A binder for this site has to cover greasy patches on helices while accommodating the charged and polar side chains among them. The target is a DNA-binding MarR family transcriptional regulator from Actinomycetes, and the binder is a 77-residue miniprotein. Every structure and binding effect described here is computed, not measured.

Target sequence: MKPTSRPIGYWLRHLHNLIEAQFEAALAEDRLGRRHWQTLHLLHEAARTRAQLDAALAPFGTDGDGAVDDLARRGWVARDDDGRLGLTTAGQTAHAQVAARVEEARARLMSGLTTEQYVETVRVLAVMAGNLESASPTAGAETR

Starting binder: MKKKLTEKERRLLLTMIRIEKRAFKGTKFVEFLKLLEEAEKAVKKNDVKKVKKIAKKAKIYYDLFGFPPFWDILKRQ

Here is the predicted structure of the unmutated complex.
């Protein structure tokens, strides 16, 4: 551990960890991972062939882990007559419950803040990152 | 019904959209970047109808990322 970035480095790391933990907690009540949520939400938007689903998931990485199979075993995902994957009635209910928890976590982060405060915070962080990127041209790696 | 963006709203939207474009540049989220480029142009032209149309297309990305969407600026009412 490098304890040298206080107070800003501490708060950045701590806030990041808290944001991740809130999202994971919203999923954990149903023992879901991020890939399960991504799959549920994409299928909530539209029924998809497996190829369409895989293409939509590809930008999020290649960490295939059998989420489709697990959701199918739970009875939340099934194939329709055209062979497309979609949410069952139980899957729609599960999606709605998880979505509500995800939204509550997002709202909790913003509690007590105006939109202007959020925008200014993000703007300042981007300026700081840009300053350090200019000082270290080796920071050209892919970012998210 | 909102018909035009205030100057403050335009500045905040452009700030967020440009920051998000920078953050996602070079990533595999090509469609999302394209939507952000279209949104920036619409905001510059003060075309609220088009901004809302783009927001509907972009919503899935924000839902999956878990970030507040840029159009939250418009939800004050």
């Amino acid at each position: 551990m490098k304890p040298t970035s206080r107070p800003i480095g501490y708060w950045l790391r701590h806030l990041h960890n808290l944001i991740e933990a809130q999202f994971e907690a919203a999923l954990a009540e149903d023992r879901l991972g991020r890939r399960h949520w991504q799959t549920l939400h994409l299928l909530h938007e539209a029924a998809r062939t497996r190829a369409q689903l895989d293409a939509a998931l590809a930008p999020f990485g290649t960490d295939g882990d059998g989420a489709v199979d697990d959701l199918a075993r739970r009875g939340w995902v099934a194939r329709d007559d055209d062979g497309r994957l979609g949410l069952t009635t139980a899957g729609q209910t599960a999606h709605a419950q998880v979505a509500a928890r995800v939204e509550e976590a997002r709202a909790r982060l913003m509690s007590g803040l105006t939109t202007e405060q959020y925008v200014e915070t993000v703007r300042v962080l981007a300026v700081m990152a840009g300053n350090l990127e200019s000082a270290s041209p080796t920071a050209g790696a892919e970012t998210r | 019904m909102k018909k035009k963006l205030t100057e403050k709203e335009r500045r905040l939207l452009l700030t967020m959209i440009r920051i998000e474009k920078r953050a996602f540049k070079g990533t595999k989220f090509v469609e999302f970047l394209k939507l952000l480029e279209e949104a920036e142009k619409a905001v510059k032209k003060n075309d609220v109808k088009k901004v809302k149309k783009i927001a509907k297309k972009a919503k899935i990305y924000y839902d999956l990322f878990g970030f507040p969407p840029f159009w939250d600026i418009l939800k004050r009412q």

Each round makes replacements in the running best binder, initially the starting sequence, and is judged against it.

## Round 1: Positions 64 and 67

What does L64M+F67I do? L64, in binder helix 3, packs against target Q38, H41, L42 and F60; loop residue F67 grazes target R106.

Result: Predicted affinity decreases. M64 keeps those partners and the I67 backbone hydrogen-bonds to R106, but binder I60 loses target H41 and binder P68 loses target Y118, possibly explaining the cost.

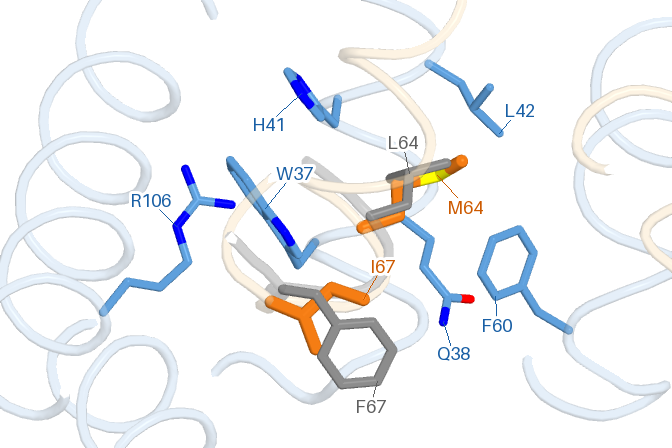
L64M+F67I near target Q38, H41, L42, F60 and R106, with old side chains gray, new ones orange and target residues blue. Here and below, any dashes link polar atoms that lie close in one sampled model; the text goes by what most predictions agree on, which may be fewer bonds.

## Round 2: Positions 63 and 64

How does D63E+L64M fare? D63, beside L64 in helix 3, hydrogen-bonds to and rests against target H41.

Result: Predicted affinity decreases. E63 holds H41, but M64 reaches only target L42 and F60, suggesting a looser fit.

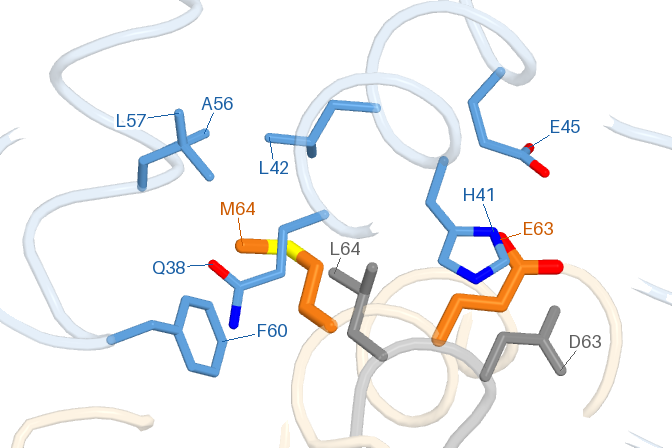
D63E+L64M near target Q38, H41, L42 and F60.

## Round 3: Positions 23 and 27

What follows from A23E+T27I? A23 in helix 1 brushes target R144, and loop residue T27 brushes target T143 and R144.

Result: Predicted affinity decreases sharply. The complex cannot be modelled reliably, so the cause is unclear.

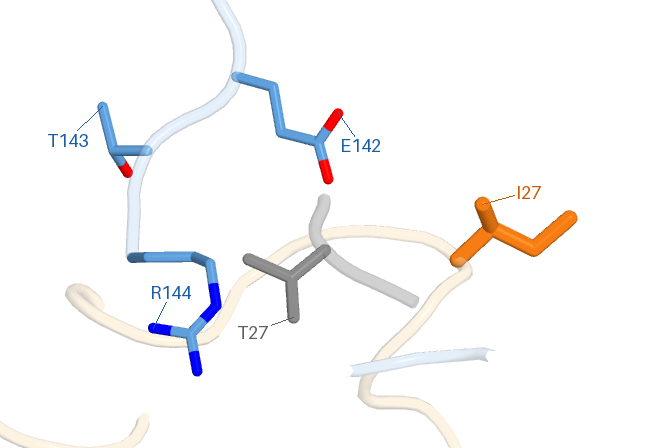
T27I, superimposed on the earlier pose, near target E142, T143 and R144.

## Round 4: Positions 65 and 72

What about F65M+D72A? F65 in helix 3 lies against target F60, while D72 in helix 4 grazes target T115.

Result: There is a decrease in predicted affinity, with the same partners retained. Methionine may cover F60 less well than an aromatic ring does, though D72A could also contribute.

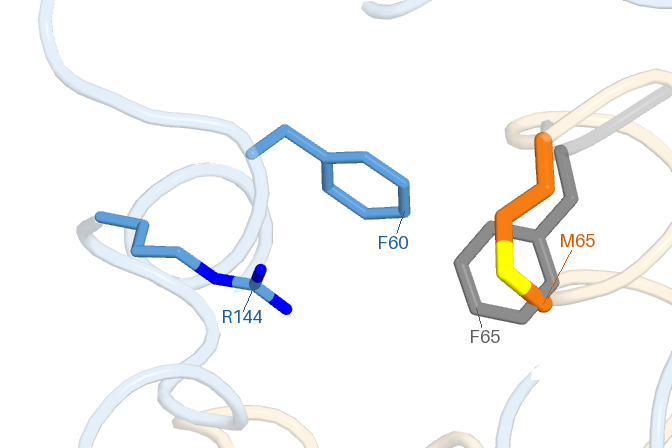
F65M near target F60 and R144.

## Round 5: Positions 23 and 62

How does A23E+Y62F compare? A23 brushes target R144; Y62 in helix 3 has no consistent partner.

Result: Predicted affinity decreases. E23 makes no lasting contact, F62 grazes target R106, and binder D63 gains a salt bridge to R106. These contacts do not explain the loss.

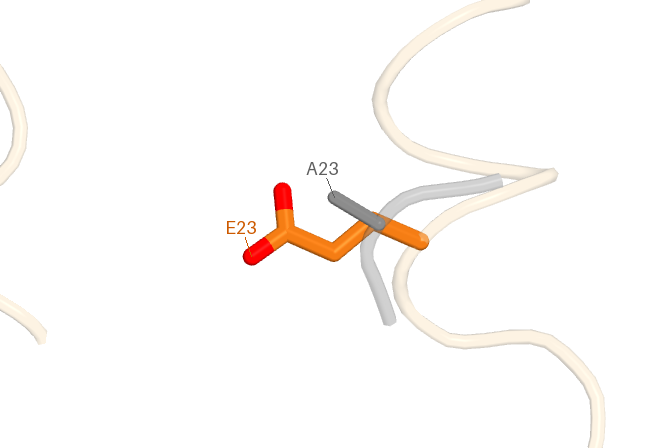
A23E, with no target residue close enough to draw.

## Round 6: Positions 63 and 71

What does D63E+W71E bring? D63 holds target H41, while W71 in helix 4 has no regular contact with the target.

Result: Predicted affinity decreases, although E63 keeps H41 and binder R11 gains a salt bridge to target E116. E71 finds no partner. Both D63E variants lose ground, hinting that the shorter acid fits better.

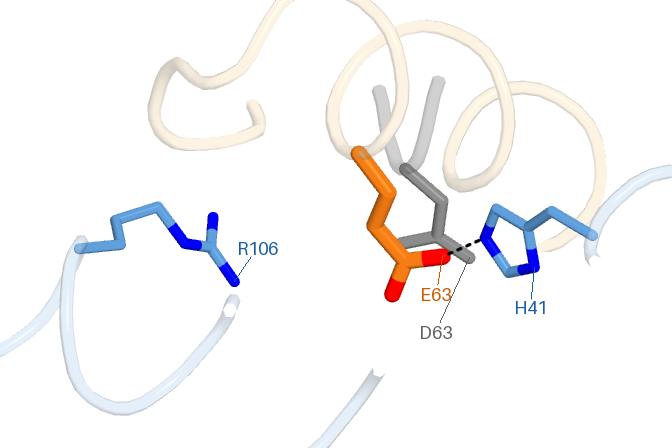
D63E near target H41 and R106.

## Round 7: Positions 64 and 71

What happens with L64M+W71E? L64 sits against target Q38, H41, L42 and F60; W71 lacks a steady partner.

Result: Predicted affinity increases, making this the running best. M64 keeps leucine's partners and E71 has none. Binder D63 gains a salt bridge to target R106, though binder K59 also nears that positive charge. Both replacements appeared in losing pairs, so their value seems to depend on context.

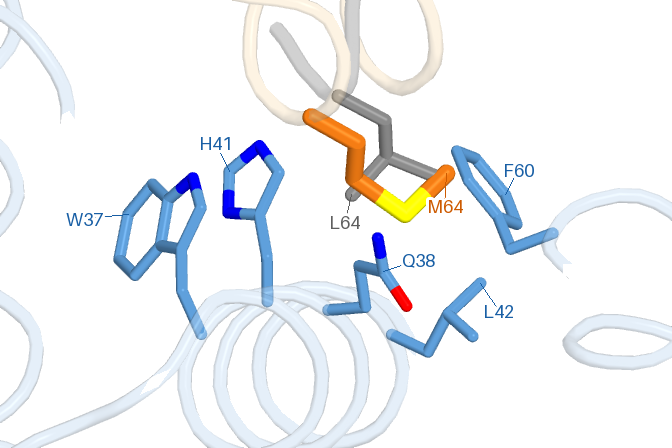
L64M near target W37, Q38, H41, L42 and F60.

## Round 8: Positions 60 and 67

Where does I60L+F67I lead? I60 in helix 3 now touches target L42 and E45, and the F67 backbone hydrogen-bonds to target R106.

Result: Predicted affinity increases, and both replacements are carried forward. L60 adds target H41, I67 keeps the backbone bond, and binder P68 gains target L109. Leucine's different branching may improve the fit enough to outweigh binder M16 losing target V122 and binder D63 nearing acidic target E103.

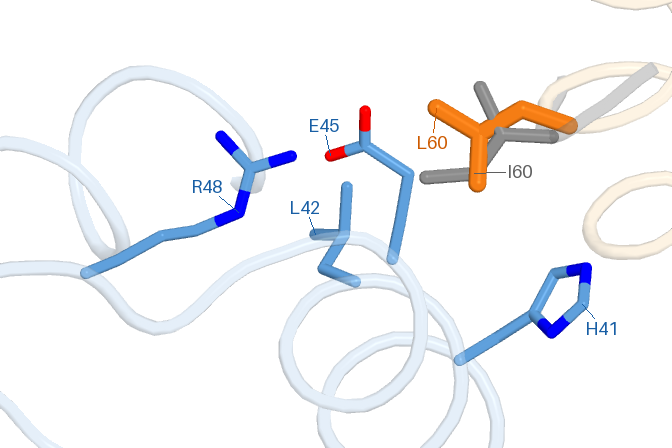
I60L near target H41, L42, E45 and R48.

## Round 9: Positions 63 and 68

What does D63S+P68V do? D63 now hydrogen-bonds to target H41 and, through a backbone bond, W37, and pairs with R106. Loop residue P68 rests on target L109, M110 and Y118.

Result: Predicted affinity decreases steeply. S63 only skims target F23, W37 and V102, and V68 retains just Y118. Polar bonds and nonpolar packing disappear together, and either loss could matter.

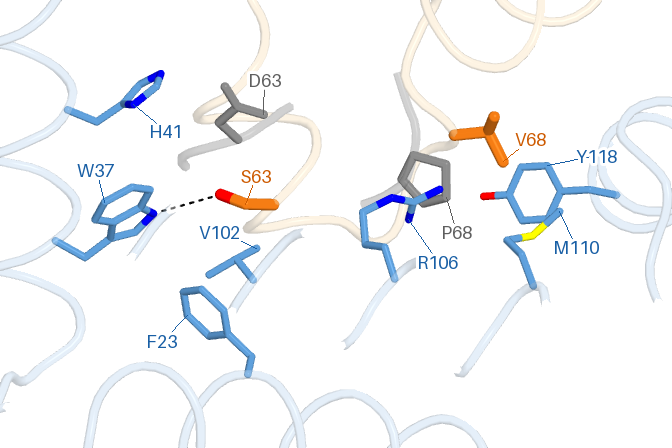
D63S+P68V near target W37, H41, R106, M110 and Y118.

## Round 10: Positions 60 and 64

How does L60I+M64L, restoring two starting residues, fare? L60 touches target H41, L42 and E45; M64 touches target Q38, H41, L42 and F60.

Result: Predicted affinity decreases. Both positions keep their partners, but binder P68 loses target L109. Side-chain shape here may influence how the following loop sits.

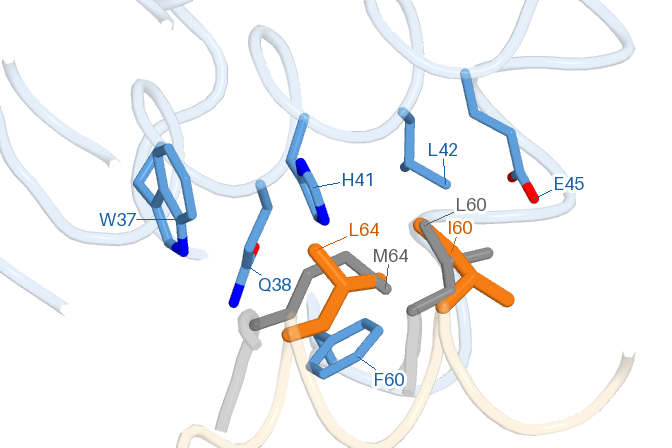
L60I+M64L near target Q38, H41, L42, E45 and F60.

## Round 11: Positions 12 and 64

What comes of L12K+M64Q? L12 in helix 1 packs against target E116 and V119, and M64 occupies the patch around target L42 and F60.

Result: A large decrease in predicted affinity accompanies a shifted pose. K12 forms a salt bridge with E116 but loses V119. Q64 leaves its patch, hydrogen-bonding to target E20 and touching R34. The new polar bonds apparently cannot repay the lost nonpolar packing.

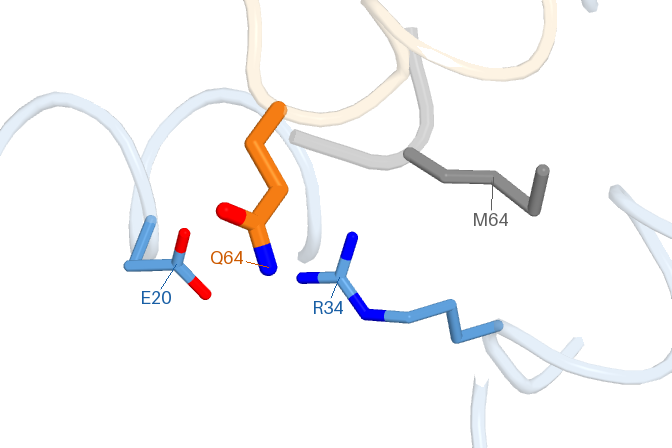
M64Q near target E20 and R34, with the old binder superimposed on the new pose.

## Round 12: Positions 19 and 28

What about I19V+K28E? I19 in helix 1 meets target V122, R123 and A126; loop residue K28 leans on target P59.

Result: Predicted affinity is essentially unchanged, and the running best stays. The shorter V19 loses R123, while binder M16 regains target V122, perhaps compensating. E28 still touches P59, a contact that probably needs no particular charge.

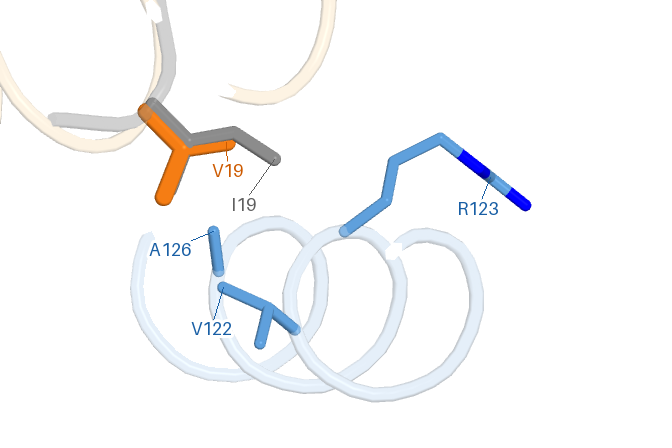
I19V near target V122, R123 and A126.

## Round 13: Positions 60 and 68

How does L60I+P68K compare? L60 contacts target H41, L42 and E45, and P68 covers target L109, M110 and Y118.

Result: Predicted affinity decreases sharply. I60 keeps its partners, while K68 loses L109. As with valine in round 9, removing proline may loosen the loop, though neither replacement is tested alone.

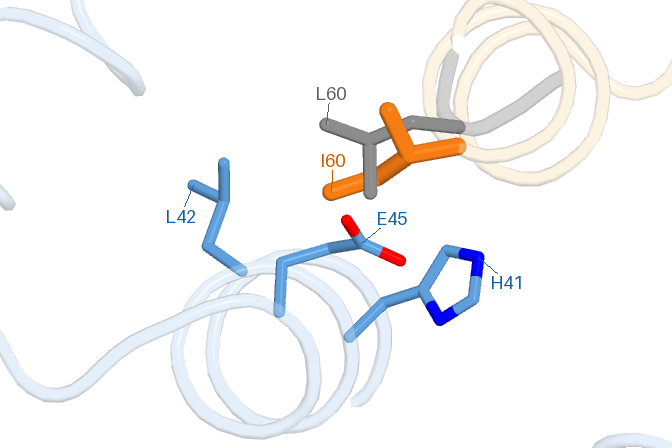
L60I near target H41, L42 and E45.

## Round 14: Positions 63 and 66

What does D63W+G66W do? D63 bonds to target W37, H41 and R106; loop residue G66 brushes target F23 and R106.

Result: Predicted affinity decreases greatly. W63 spreads over target W37, H41, A99, V102 and E103. W66 reaches target I19, F23, A105, R106 and L109, with a backbone hydrogen bond to Y118. Yet the aspartate's bonds vanish and binder M64 loses H41, suggesting that bulk cannot substitute for matched chemistry.

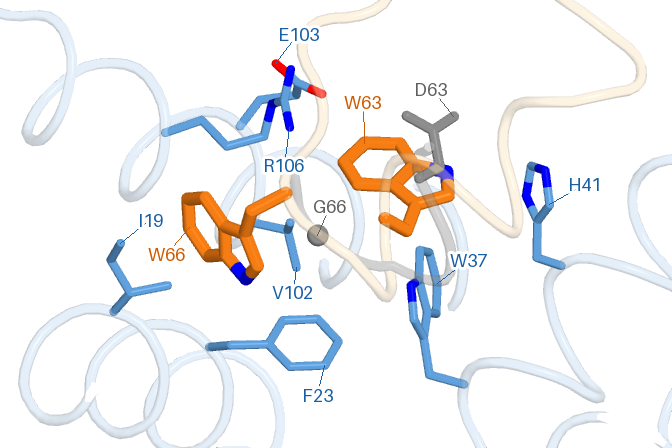
D63W+G66W near target I19, F23, W37, H41, V102, E103 and R106.

## Round 15: Positions 64 and 72

What follows from M64A+D72E? M64 spans target Q38, H41, L42 and F60; D72 grazes target T115.

Result: Predicted affinity decreases sharply and the pose moves. A64 reaches only F60, while E72 lies near target E103. Unfilled space and repulsion between the acids may both contribute.

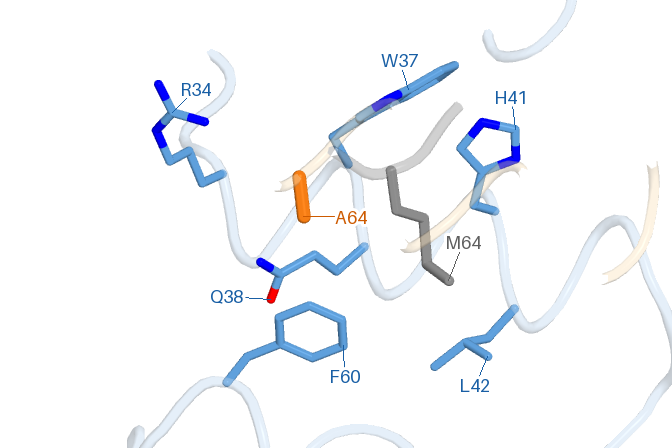
M64A near target Q38, H41, L42 and F60.

## Round 16: Positions 29 and 64

How does F29M+M64A fare? Loop residue F29 lies against target P59 and F60, and M64 shares F60 while also touching target Q38, H41 and L42.

Result: The decrease in predicted affinity is large. M29 keeps both partners, but A64 again retains only F60. Two large losses with alanine suggest that position 64 needs a longer side chain.

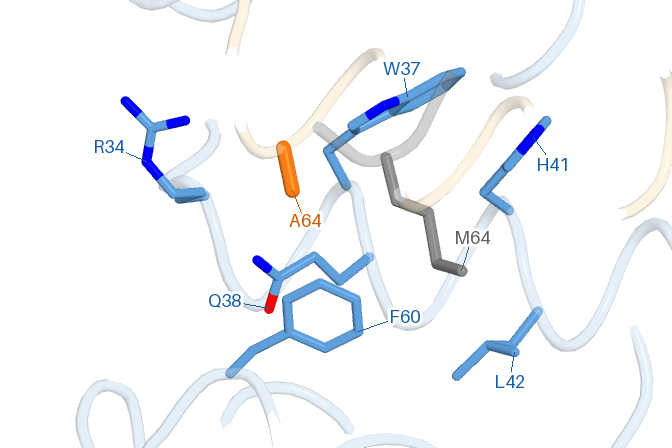
M64A beside target W37, Q38, H41, L42 and F60.

## Round 17: Positions 64 and 72

What does M64L+D72E bring? M64 contacts target Q38, H41, L42 and F60, and D72 skims target T115.

Result: Predicted affinity decreases. L64 keeps those partners, but binder L60 loses target H41, binder P68 loses target L109, and E72 nears acidic target E103. The loss is smaller than in round 15, which differs only at position 64, so leucine is predicted to serve better than alanine.

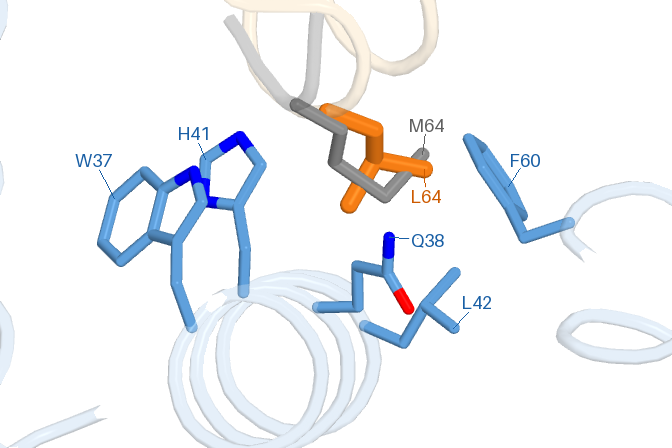
M64L near target Q38, H41, L42 and F60.

## What the target wants

The best design is that of round 8, carrying I60L+L64M+F67I+W71E. Its predicted affinity is far above the start's, and its interface is modelled with confidence.

Final binder: MKKKLTEKERRLLLTMIRIEKRAFKGTKFVEFLKLLEEAEKAVKKNDVKKVKKIAKKAKLYYDMFGIPPFEDILKRQ

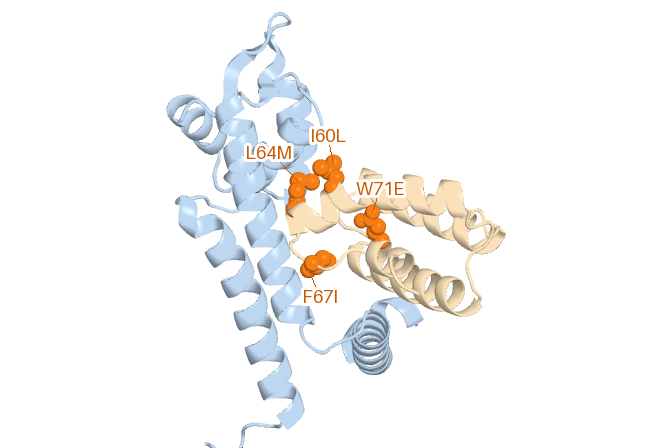
The final complex, with the target pale blue, the binder pale orange and side chains that differ from the start as orange spheres.

The predictions favor substantial nonpolar side chains on the target's Q38, H41, L42 and F60 patch: leucine at binder position 60, methionine at 64 and phenylalanine at 65. They also favor aspartate at binder 63, bonding to target H41 and R106, and proline at 68 against target L109, M110 and Y118. Binder I67 contributes a backbone bond to R106, while E71 has no evident interface role.

In the models, binder L12, T15, M16 and I19 cover the target helix bearing V119, V122, R123 and A126, while binder K8 and R11 pair with target E116. Binder V19 and E28 are tolerated together.

The predictions disfavor a tiny or polar residue at binder 64, lysine at 12, tryptophans at 63 and 66, and replacing D63 or P68. Because all replacements come in pairs, most of these individual preferences remain inferences.